The target is a universal stress protein from Halobacteria.

Target sequence: MERVLSVIEYNDRSKEMVREAGEIAAAIGAELVVLHVTSEEEFHDNQEQLNDSLASDTTMYSVEKAQEGAKQYAHDQSIELLGDLNVDVTPAGALGERRDEILSVANDHGCDFIFITGQKRSPTGKAIFGDDAQSIILNFDGSVVVRTK

Starting minibinder sequence: SKEALIKLIKKAAKHFKFESEEEKEEVIEEFEEQMDKYTEEEVEADEEEAKKNIEEAMIILAHFIFHRQARRKNQ

Folding the sequences together gives this model.
């Protein structure tokens, strides 16, 4: 069984890409992994926000809880975006550098495809990819689908 | 059950600083609506975690709040 990784972010472009990845996975009988990566900056911001909200010096928002939260977001978005599709969806969450975590999760789940968003064409019409997309293209042993719209 | 989980989340919400009572009520209503999209088994899993102690219930609510804020900033 082929397996597809798609990355969900907070923006509409990623949501559209995840929906498209799910439709393709359903059409070819593949399983879908939906990943959200929480950045170190977001993690620290969330820790600070929770501590401030609780008026507490105790840090209860651990790395493990942040990974669980990222997975929960991926799961919630999977229900909203993919609930009407006949596809097996596995939510996943990670904390760290986006490009590194995407590669790690794809490898850990044995994914054959990675779906990522990328940059649009330059003014001269040349395809331009962001740093994360370029790194994934160069380093993933499999197929990379880049959605530029 | 959804009702039992919502009761625990309301208790956790008392520990949070909201900008207004209206915002608190809106967050809880949105949480309740989201739980309608989950299976009973998924709701029971969150309920079991929330029952362990108030801190676990507060983490569940915190994740909902963080994701709600992030979506709103990117709308």
């Amino acid at each position: 069984m082929e397996r597809v990784l798609s990355v969900i972010e907070y923006n509409d472009r990623s949501k559209e890409m995840v929906r498209e990845a799910g439709e393709i996975a359903a059409a070819i009988g593949a399983e879908l992994v939906v990943l959200h990566v929480t950045s170190e900056e977001e993690f620290h911001d969330n820790q600070e926000q929770l501590n401030d909200s609780l008026a507490s010096d105790t840090t209860m928002y651990s790395v493990e809880k942040a990974q669980e939260g990222a997975k929960q977001y991926a799961h919630d978005q999977s229900i909203e975006l993919l609930g009407d599709l006949n596809v097996d969806v596995t939510p996943a969450g990670a904390l760290g550098e986006r490009r590194d975590e995407i590669l790690s999760v794809a490898n850990d789940h044995g994914c054959d495809f990675i779906f990522i968003t990328g940059q649009k064409r330059s003014p001269t019409g040349k395809a331009i990819f962001g740093d994360d997309a370029q790194s994934i293209i160069l380093n993933f042993d499999g197929s990379v689908v880049v959605r530029t719209k | 059950s959804k009702e039992a989980l919502i009761k625990l989340i309301k208790k956790a919400a008392k520990h949070f600083k909201f900008e207004s009572e209206e915002e608190k009520e809106e967050v809880i209503e949105e949480f309740e609506e989201q739980m309608d999209k989950y299976t009973e088994e998924e709701v029971e899993a969150d309920e079991e975690e929330a029952k362990k102690n108030i801190e676990e219930a507060m983490i569940i609510l915190a994740h909902f709040i963080f994701h709600r804020q992030a979506r709103r900033k990117n709308q």

All structures and binding outcomes described here are predicted by computation, and none is measured in an experiment.

The first trial applies p.Glu55Ile to the starting binder, which serves as the reference (the best design so far), and predicted affinity falls sharply. Binder Glu55, in helix 4, rests against target Met60. Isoleucine might seem a natural partner for methionine, but it branches near the backbone and lacks the reach and flexibility of glutamate. Shape is only a possible explanation, since the variant cannot be placed reliably on the target and its new contacts are unknown.

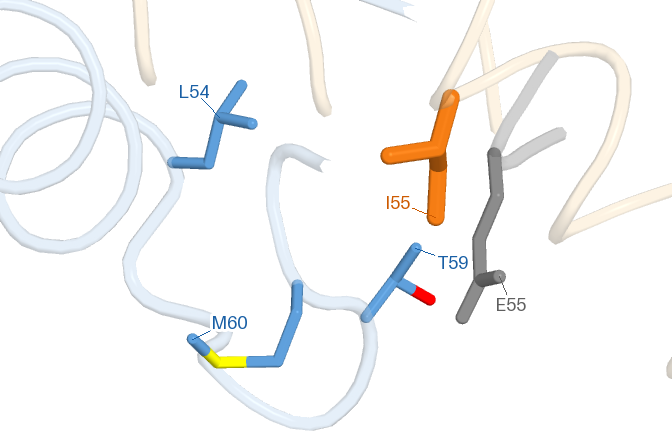
The p.Glu55Ile edit, with the old side chain in gray, the new one in orange, and target Leu54, Thr59 and Met60 in blue. Only one of the repeated predictions is pictured each time, with dashes for its possible hydrogen bonds; the text counts only contacts that most of the models share.

With p.Met58Tyr, the second trial, predicted affinity falls far below that of the reference. Binder Met58 lies a turn further along helix 4, where its flexible side chain meets target Leu54 and Met60. A rigid ring with a polar hydroxyl may fit this nonpolar patch poorly, although no dependable complex emerges to confirm it.

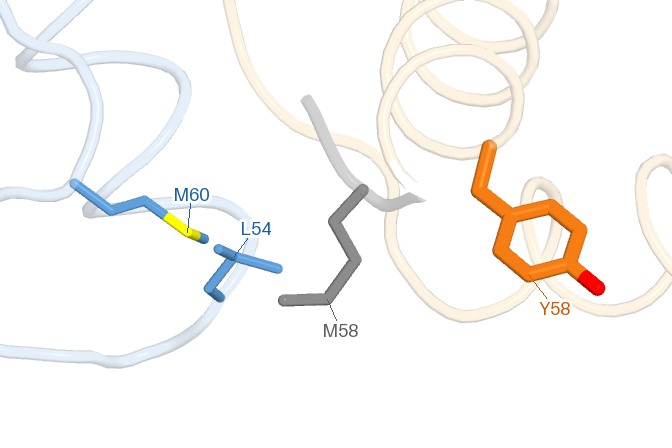
The p.Met58Tyr variant laid onto the reference pose, beside target Leu54 and Met60.

The third trial makes p.Glu42Asp, and predicted affinity falls steeply. In helix 3 of the reference, Glu42 lies against target His75 and forms a hydrogen bond with it. Aspartate keeps the charge on a side chain shorter by one methylene group. Because the variant's position on the target is uncertain, the contacts cannot show whether that shorter reach is responsible.

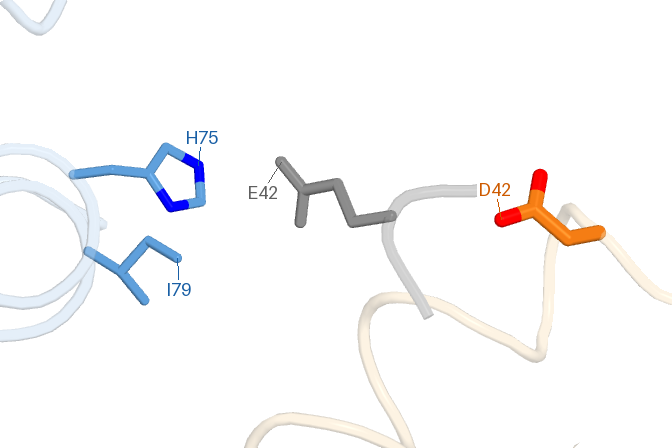
An overlay of p.Glu42Asp on the reference pose, with target His75 and Ile79.

The fourth trial combines p.Glu42Lys, p.Met58Gln and p.Gln75Glu, giving a large fall in predicted affinity. Lysine reverses the charge facing target His75, and glutamine brings a polar amide to target Leu54 and Met60. Binder Gln75, at the end of the chain, has no lasting contact to lose. The variant has no well-defined bound arrangement, and the effects of its edits cannot be separated.

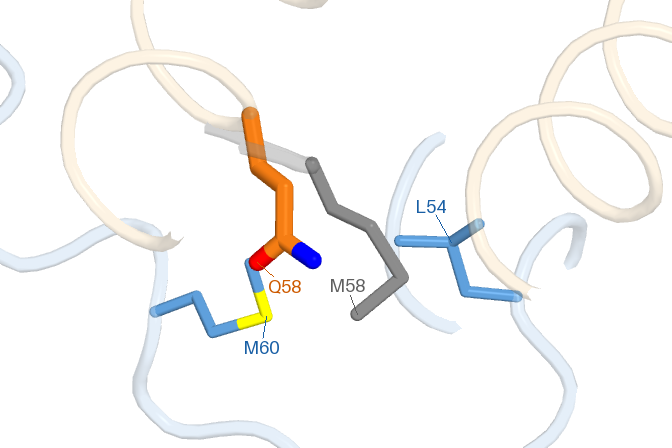
The p.Met58Gln edit next to target Leu54 and Met60.

In the fifth trial, p.Phe16Ile, p.Gln34Leu and p.Glu42Met enter together, and predicted affinity falls by a wide margin. In the reference, loop residue Phe16 covers target Leu50 and Leu54, while Gln34 in helix 2 leans on target Asp76. The edits remove an aromatic ring, a polar amide and the carboxylate that bonds to target His75. Any of these losses could matter, and the new contacts remain unresolved.

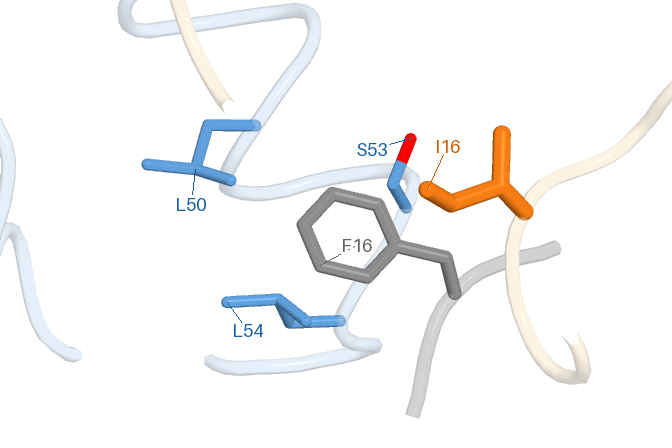
The p.Phe16Ile edit superimposed on the reference pose, near target Leu50, Ser53 and Leu54.

The sixth trial tests p.Gln34Met alone: predicted affinity falls markedly. Methionine is similar in length to the glutamine that meets target Asp76, and no hydrogen bond to the target is at stake. The old contact therefore does not explain why this variant loses a clear binding position.

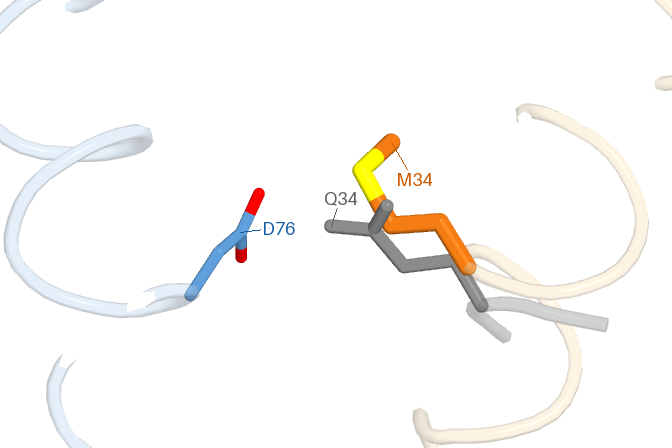
The p.Gln34Met edit opposite target Asp76.

After p.Ala62Leu, in the seventh trial, predicted affinity falls a long way. Binder Ala62 sits in helix 4 with its methyl group against target Leu50. An alanine in contact usually implies that the two surfaces approach closely, so leucine may be too bulky despite its suitable chemistry. Crowding remains an inference, as the modelled complex is unreliable.

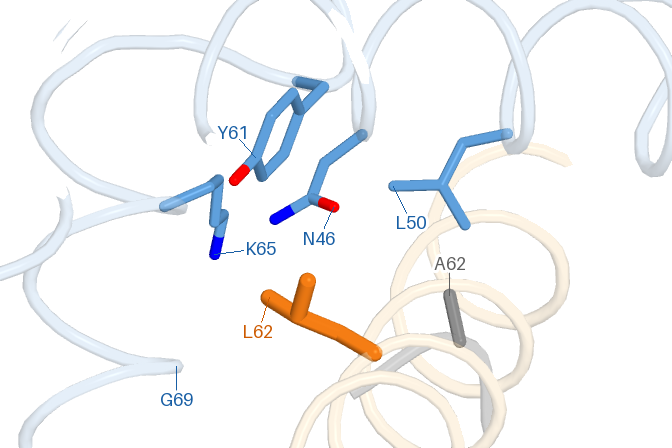
The p.Ala62Leu edit among target Asn46, Leu50, Tyr61, Lys65 and Gly69.

The eighth trial introduces p.Lys17His, and predicted affinity falls sharply. Binder Lys17 follows Phe16 in the loop and lies alongside target Ser53. A shorter, stiffer imidazole side chain might fail to reproduce that contact or might reshape the loop, but the variant is too poorly located to tell.

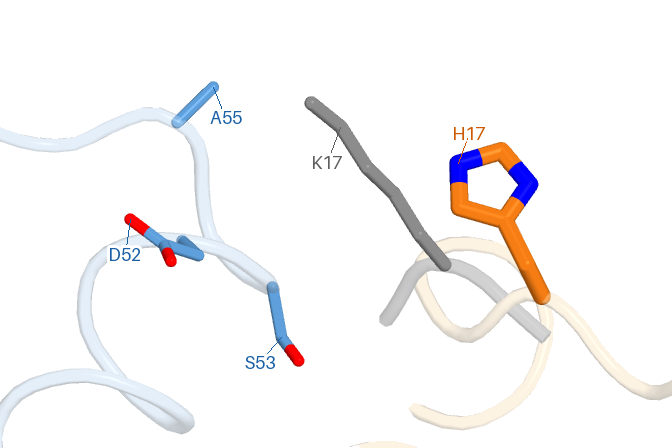
The p.Lys17His variant on the reference pose, with target Asp52, Ser53 and Ala55.

For p.Lys37Gly, the ninth trial, the result is a steep fall in predicted affinity. Binder Lys37, in helix 2, only grazes target Ile79, so the direct contact seems too slight to account for it. Glycine removes the charge and tends to loosen helices, which could disturb the neighbouring binder Tyr38. No trustworthy complex is available to check this.

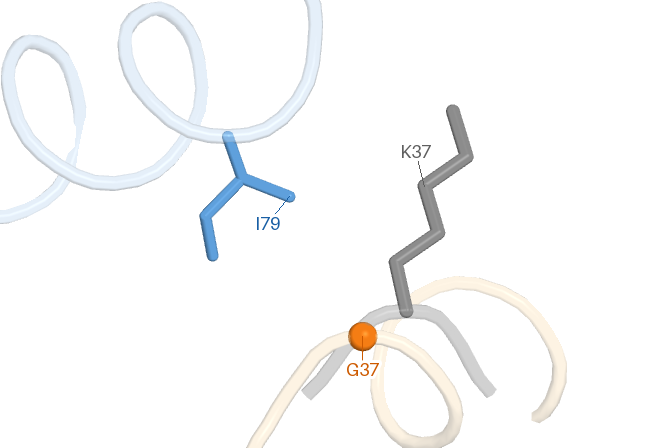
The p.Lys37Gly edit beside target Ile79.

The tenth trial makes p.Phe16Leu, and predicted affinity falls heavily. Leucine preserves the hydrophobic character facing target Leu50 and Leu54, yet the binder no longer takes up a definite position. This single edit suggests that the breadth of the phenylalanine ring matters here, which is also consistent with the fifth trial's isoleucine.

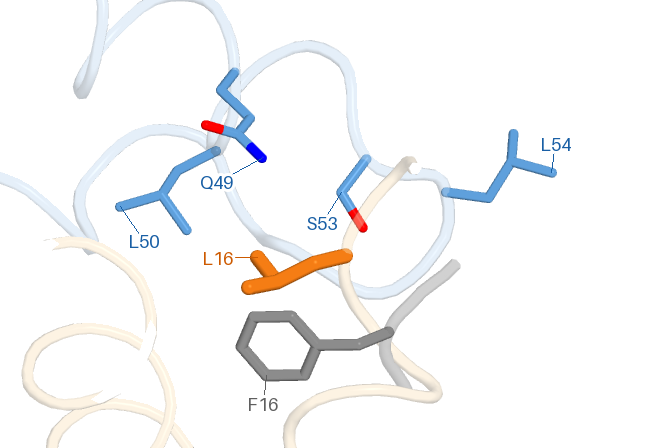
The p.Phe16Leu edit with target Gln49, Leu50, Ser53 and Leu54.

The eleventh trial joins p.Tyr38Trp, p.Ile59Leu and p.Arg71Ala, and predicted affinity falls far short of the reference. Binder Tyr38, in a loop, lies across target His75, Asp76 and Ile79 and forms a hydrogen bond to Asp76. In binder helix 4, Ile59 nestles against target Met60, Tyr61 and Lys65, while Arg71 meets target Tyr73. Tryptophan lacks the hydroxyl, leucine moves the branch point, and alanine gives up most of the side chain. With the binding mode unresolved, no single edit can be blamed.

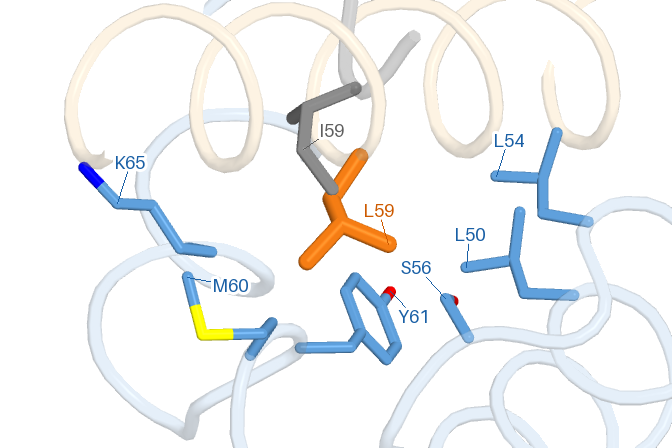
The p.Ile59Leu edit amid target Leu50, Leu54, Met60, Tyr61 and Lys65.

With p.Lys37Ile in the twelfth trial, predicted affinity falls greatly. Isoleucine could in principle improve on lysine's glancing contact with target Ile79, but no credible bound arrangement results. Since glycine and isoleucine fare alike, lysine's charge or its greater preference for helices may be what counts.

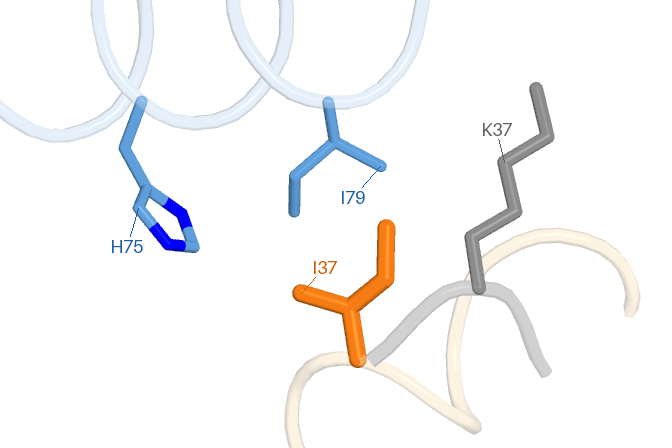
An overlay of p.Lys37Ile on the reference pose, near target Ile79.

The thirteenth trial comprises p.His15Phe, p.Glu42Asp and p.Ala62Glu, and the fall in predicted affinity is large. Binder His15, in helix 1, only brushes target Ser53 and Leu54. Glutamate at binder position 62 puts bulk and charge where a methyl group meets target Leu50, a plausible penalty. However, p.Glu42Asp alone already causes a large fall in this background, and the variant's placement is uncertain, so little can be concluded about the other edits.

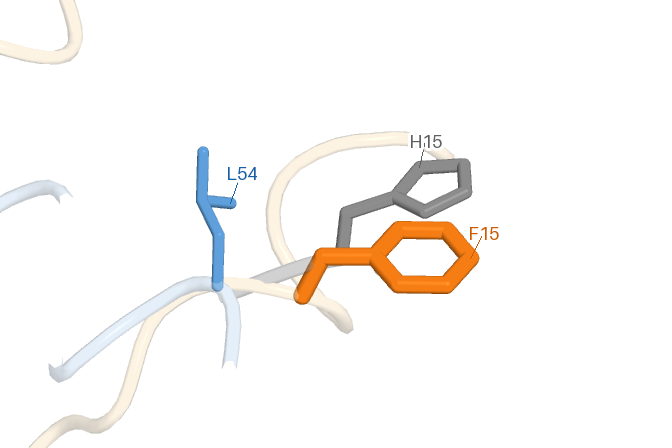
The p.His15Phe edit laid onto the reference pose, beside target Leu54.

The fourteenth trial applies p.His63Asn to the still unchanged starting design, and predicted affinity rises sharply. Binder His63, in helix 4, forms hydrogen bonds with target Tyr61 and the backbone of target Lys65, and its ring presses against target Tyr61 and Gly69. Asn63 keeps these hydrogen bonds and the contact with Gly69, giving up the close packing against Tyr61. Elsewhere, binder Lys37 now settles against target Ile79.

Because target Gly69 has no side chain, the helix backbone there is open to close approach. A reasonable inference is that the compact amide satisfies the same polar partners with less bulk, letting the helices fit together more easily. The edit is carried forward in the new reference.

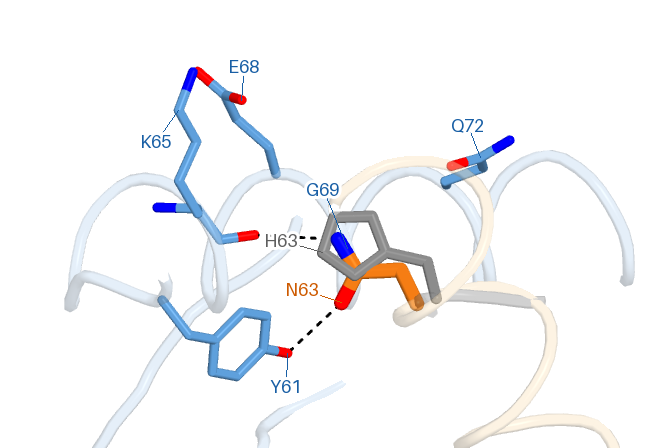
The p.His63Asn edit facing target Tyr61, Lys65, Glu68, Gly69 and Gln72.

In the fifteenth trial, p.Gln34Met, p.Glu55Gln and p.His67Asn are added, and predicted affinity rises. Binder Met34 keeps the contact with target Asp76, and Gln55 keeps that with target Met60 while shedding a negative charge, which may suit an acidic target. In helix 4 of the reference, His67 touches target Tyr10, Gly69 and Tyr73, with hydrogen bonds to Tyr10 and the Gly69 backbone. Asn67 retains only the backbone bond and the contact with Tyr73. Binder Glu42 also gains close contact with target His75.

These contacts do not clearly explain the gain, and no edit can be credited alone. Notably, p.Gln34Met, costly by itself in the starting design, is accommodated in this combination. All three edits pass into the reference.

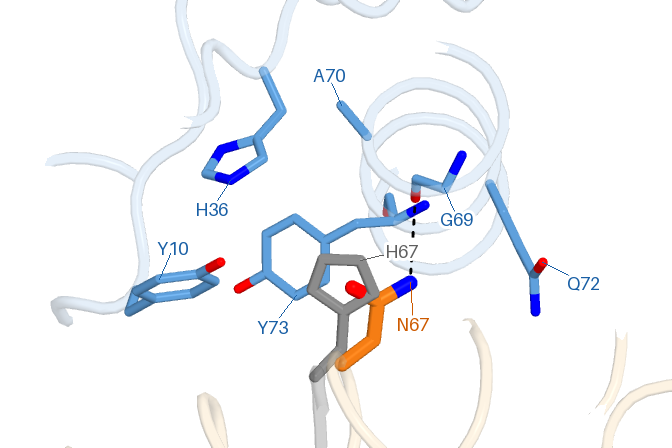
The p.His67Asn edit with target Tyr10, Gly69, Gln72 and Tyr73.

The sixteenth trial repeats p.Glu42Asp on this reference, and predicted affinity is essentially unchanged. Like glutamate, Asp42 lies against target His75 and forms a hydrogen bond with it. Binder Met34 gains contact with target Glu80 and binder Asn63 with target Tyr61, while the salt bridge from binder Glu49 to target Lys65 disappears. The shorter acid can thus reach its partner, so the third trial's fall may reflect a fragile starting interface more than a strict need for glutamate. The edit is not kept.

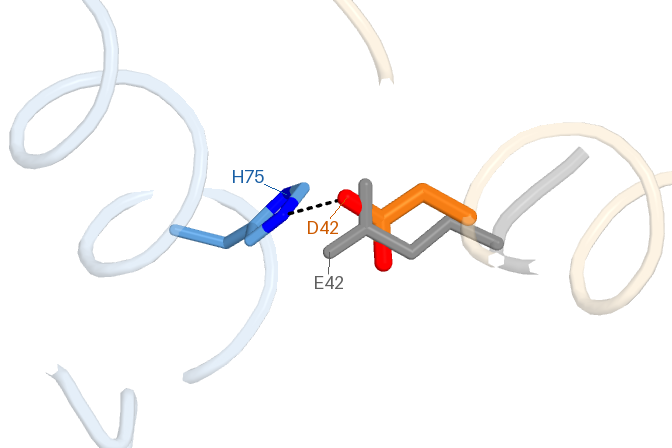
The p.Glu42Asp edit opposite target His75.

With p.Lys11Glu, the seventeenth trial, predicted affinity holds about level. Neither residue makes a persistent contact with the target from this position in binder helix 1, which probably explains why a charge reversal is tolerated. Binder Asn63 picks up packing against target Tyr61 without evident benefit, and the reference stands.

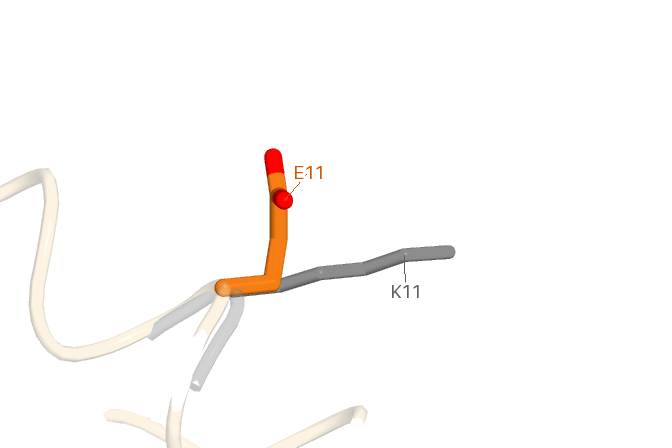
The p.Lys11Glu edit, with no target residue near enough to be drawn.

The eighteenth trial brings together p.His15Lys, p.Met58Gln and p.Asn67His, leaving predicted affinity about the same. Binder Lys15 skims target Ser53 and Leu54 much as histidine does. Gln58 stays against target Leu54 but loses Met60. The restored His67 regains its hydrogen bond to target Tyr10 and its packing against Tyr10 and Gly69, and binder Met34 reaches target Glu80. Gains and losses may cancel, or each may be small. None of these edits is retained.

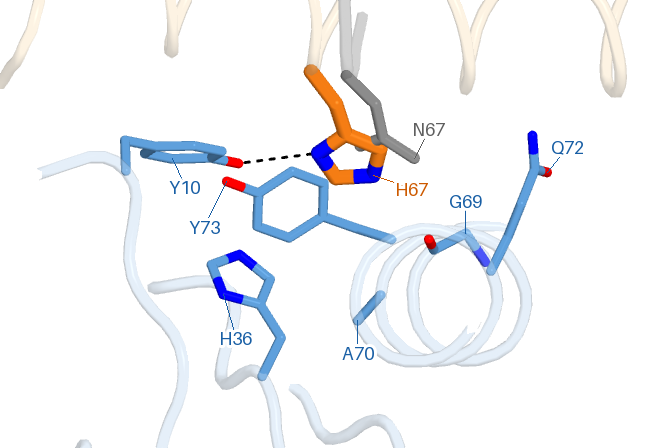
The p.Asn67His edit near target Tyr10, Gly69, Gln72 and Tyr73.

The nineteenth trial makes p.Tyr38Thr, p.Ala70Met and p.Asn74Trp, and predicted affinity falls steeply. Threonine is probably too short to replace tyrosine across target His75, Asp76 and Ile79. Binder Ala70 and Asn74, late in helix 4, both touch target Tyr10, and enlarging them together could crowd that ring. The variant has no reliable position on the target, so these explanations cannot be distinguished, and the edits are discarded.

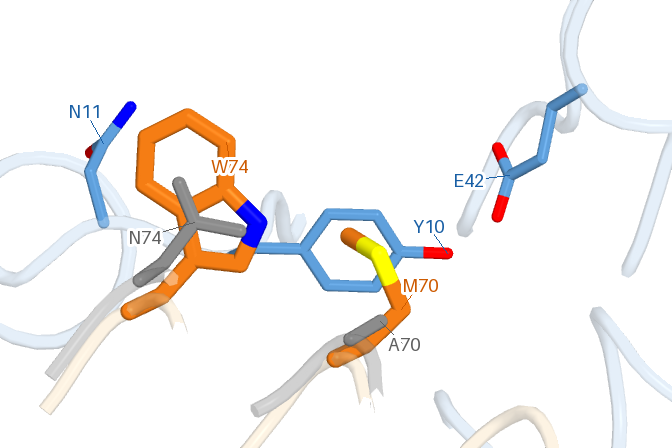
The p.Ala70Met and p.Asn74Trp edits on the reference pose, with target Tyr10, Asn11 and Glu42.

The best design overall is that of the fifteenth trial, carrying p.Gln34Met, p.Glu55Gln, p.His63Asn and p.His67Asn. Its predicted affinity is far above that of the starting design, and its interface is modelled with confidence.

Final minibinder sequence: SKEALIKLIKKAAKHFKFESEEEKEEVIEEFEEMMDKYTEEEVEADEEEAKKNIQEAMIILANFIFNRQARRKNQ

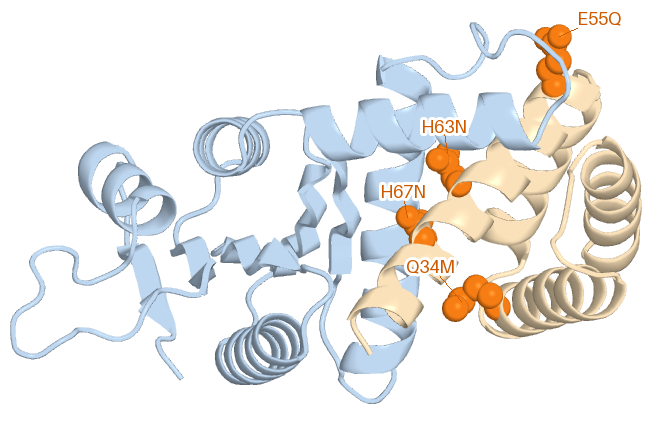
The whole final complex, with the target in pale blue, the binder in pale orange and the side chains that differ from the start as orange spheres.

The predictions favor a binder whose helix 4 fits closely against the target. The clearest preference is for asparagine at binder position 63, a compact polar residue that bonds to target Tyr61 and the Lys65 backbone beside Gly69. Binder position 67 bonds to the target Gly69 backbone as either asparagine or histidine. Nearby, binder Phe16, Met58, Ile59, Ala62 and Phe66 cover the largely nonpolar surface of target Leu50, Leu54, Met60 and Tyr61. Single edits support an aromatic ring at 16, a flexible chain at 58 and a small residue at 62, while 55 accommodates glutamate or glutamine.

At target His75, Asp76 and Ile79, the favored design uses binder Met34, Lys37 and Tyr38, with an acid of either length at 42. It also retains salt bridges from binder Glu49 and Glu56 to target Lys65 and a hydrogen bond from binder Gln69 to target Gln49, although these residues, like Phe66, are never varied. Binder Ala70, Arg71 and Asn74 extend the interface to target Tyr10 and Tyr73.

The predictions disfavor added bulk at binder positions 58 and 62, isoleucine at 55, leucine at 16, histidine at 17, and glycine or isoleucine at 37. Replacing Tyr38 is also suspect, though it is tested only in combination. Most of these warnings come from the starting design, which appears unusually sensitive to change, and they may weaken in a better-fitting binder. On the whole, predicted affinity for this target seems to depend more on close fit with hydrogen bonds preserved than on larger or more hydrophobic side chains.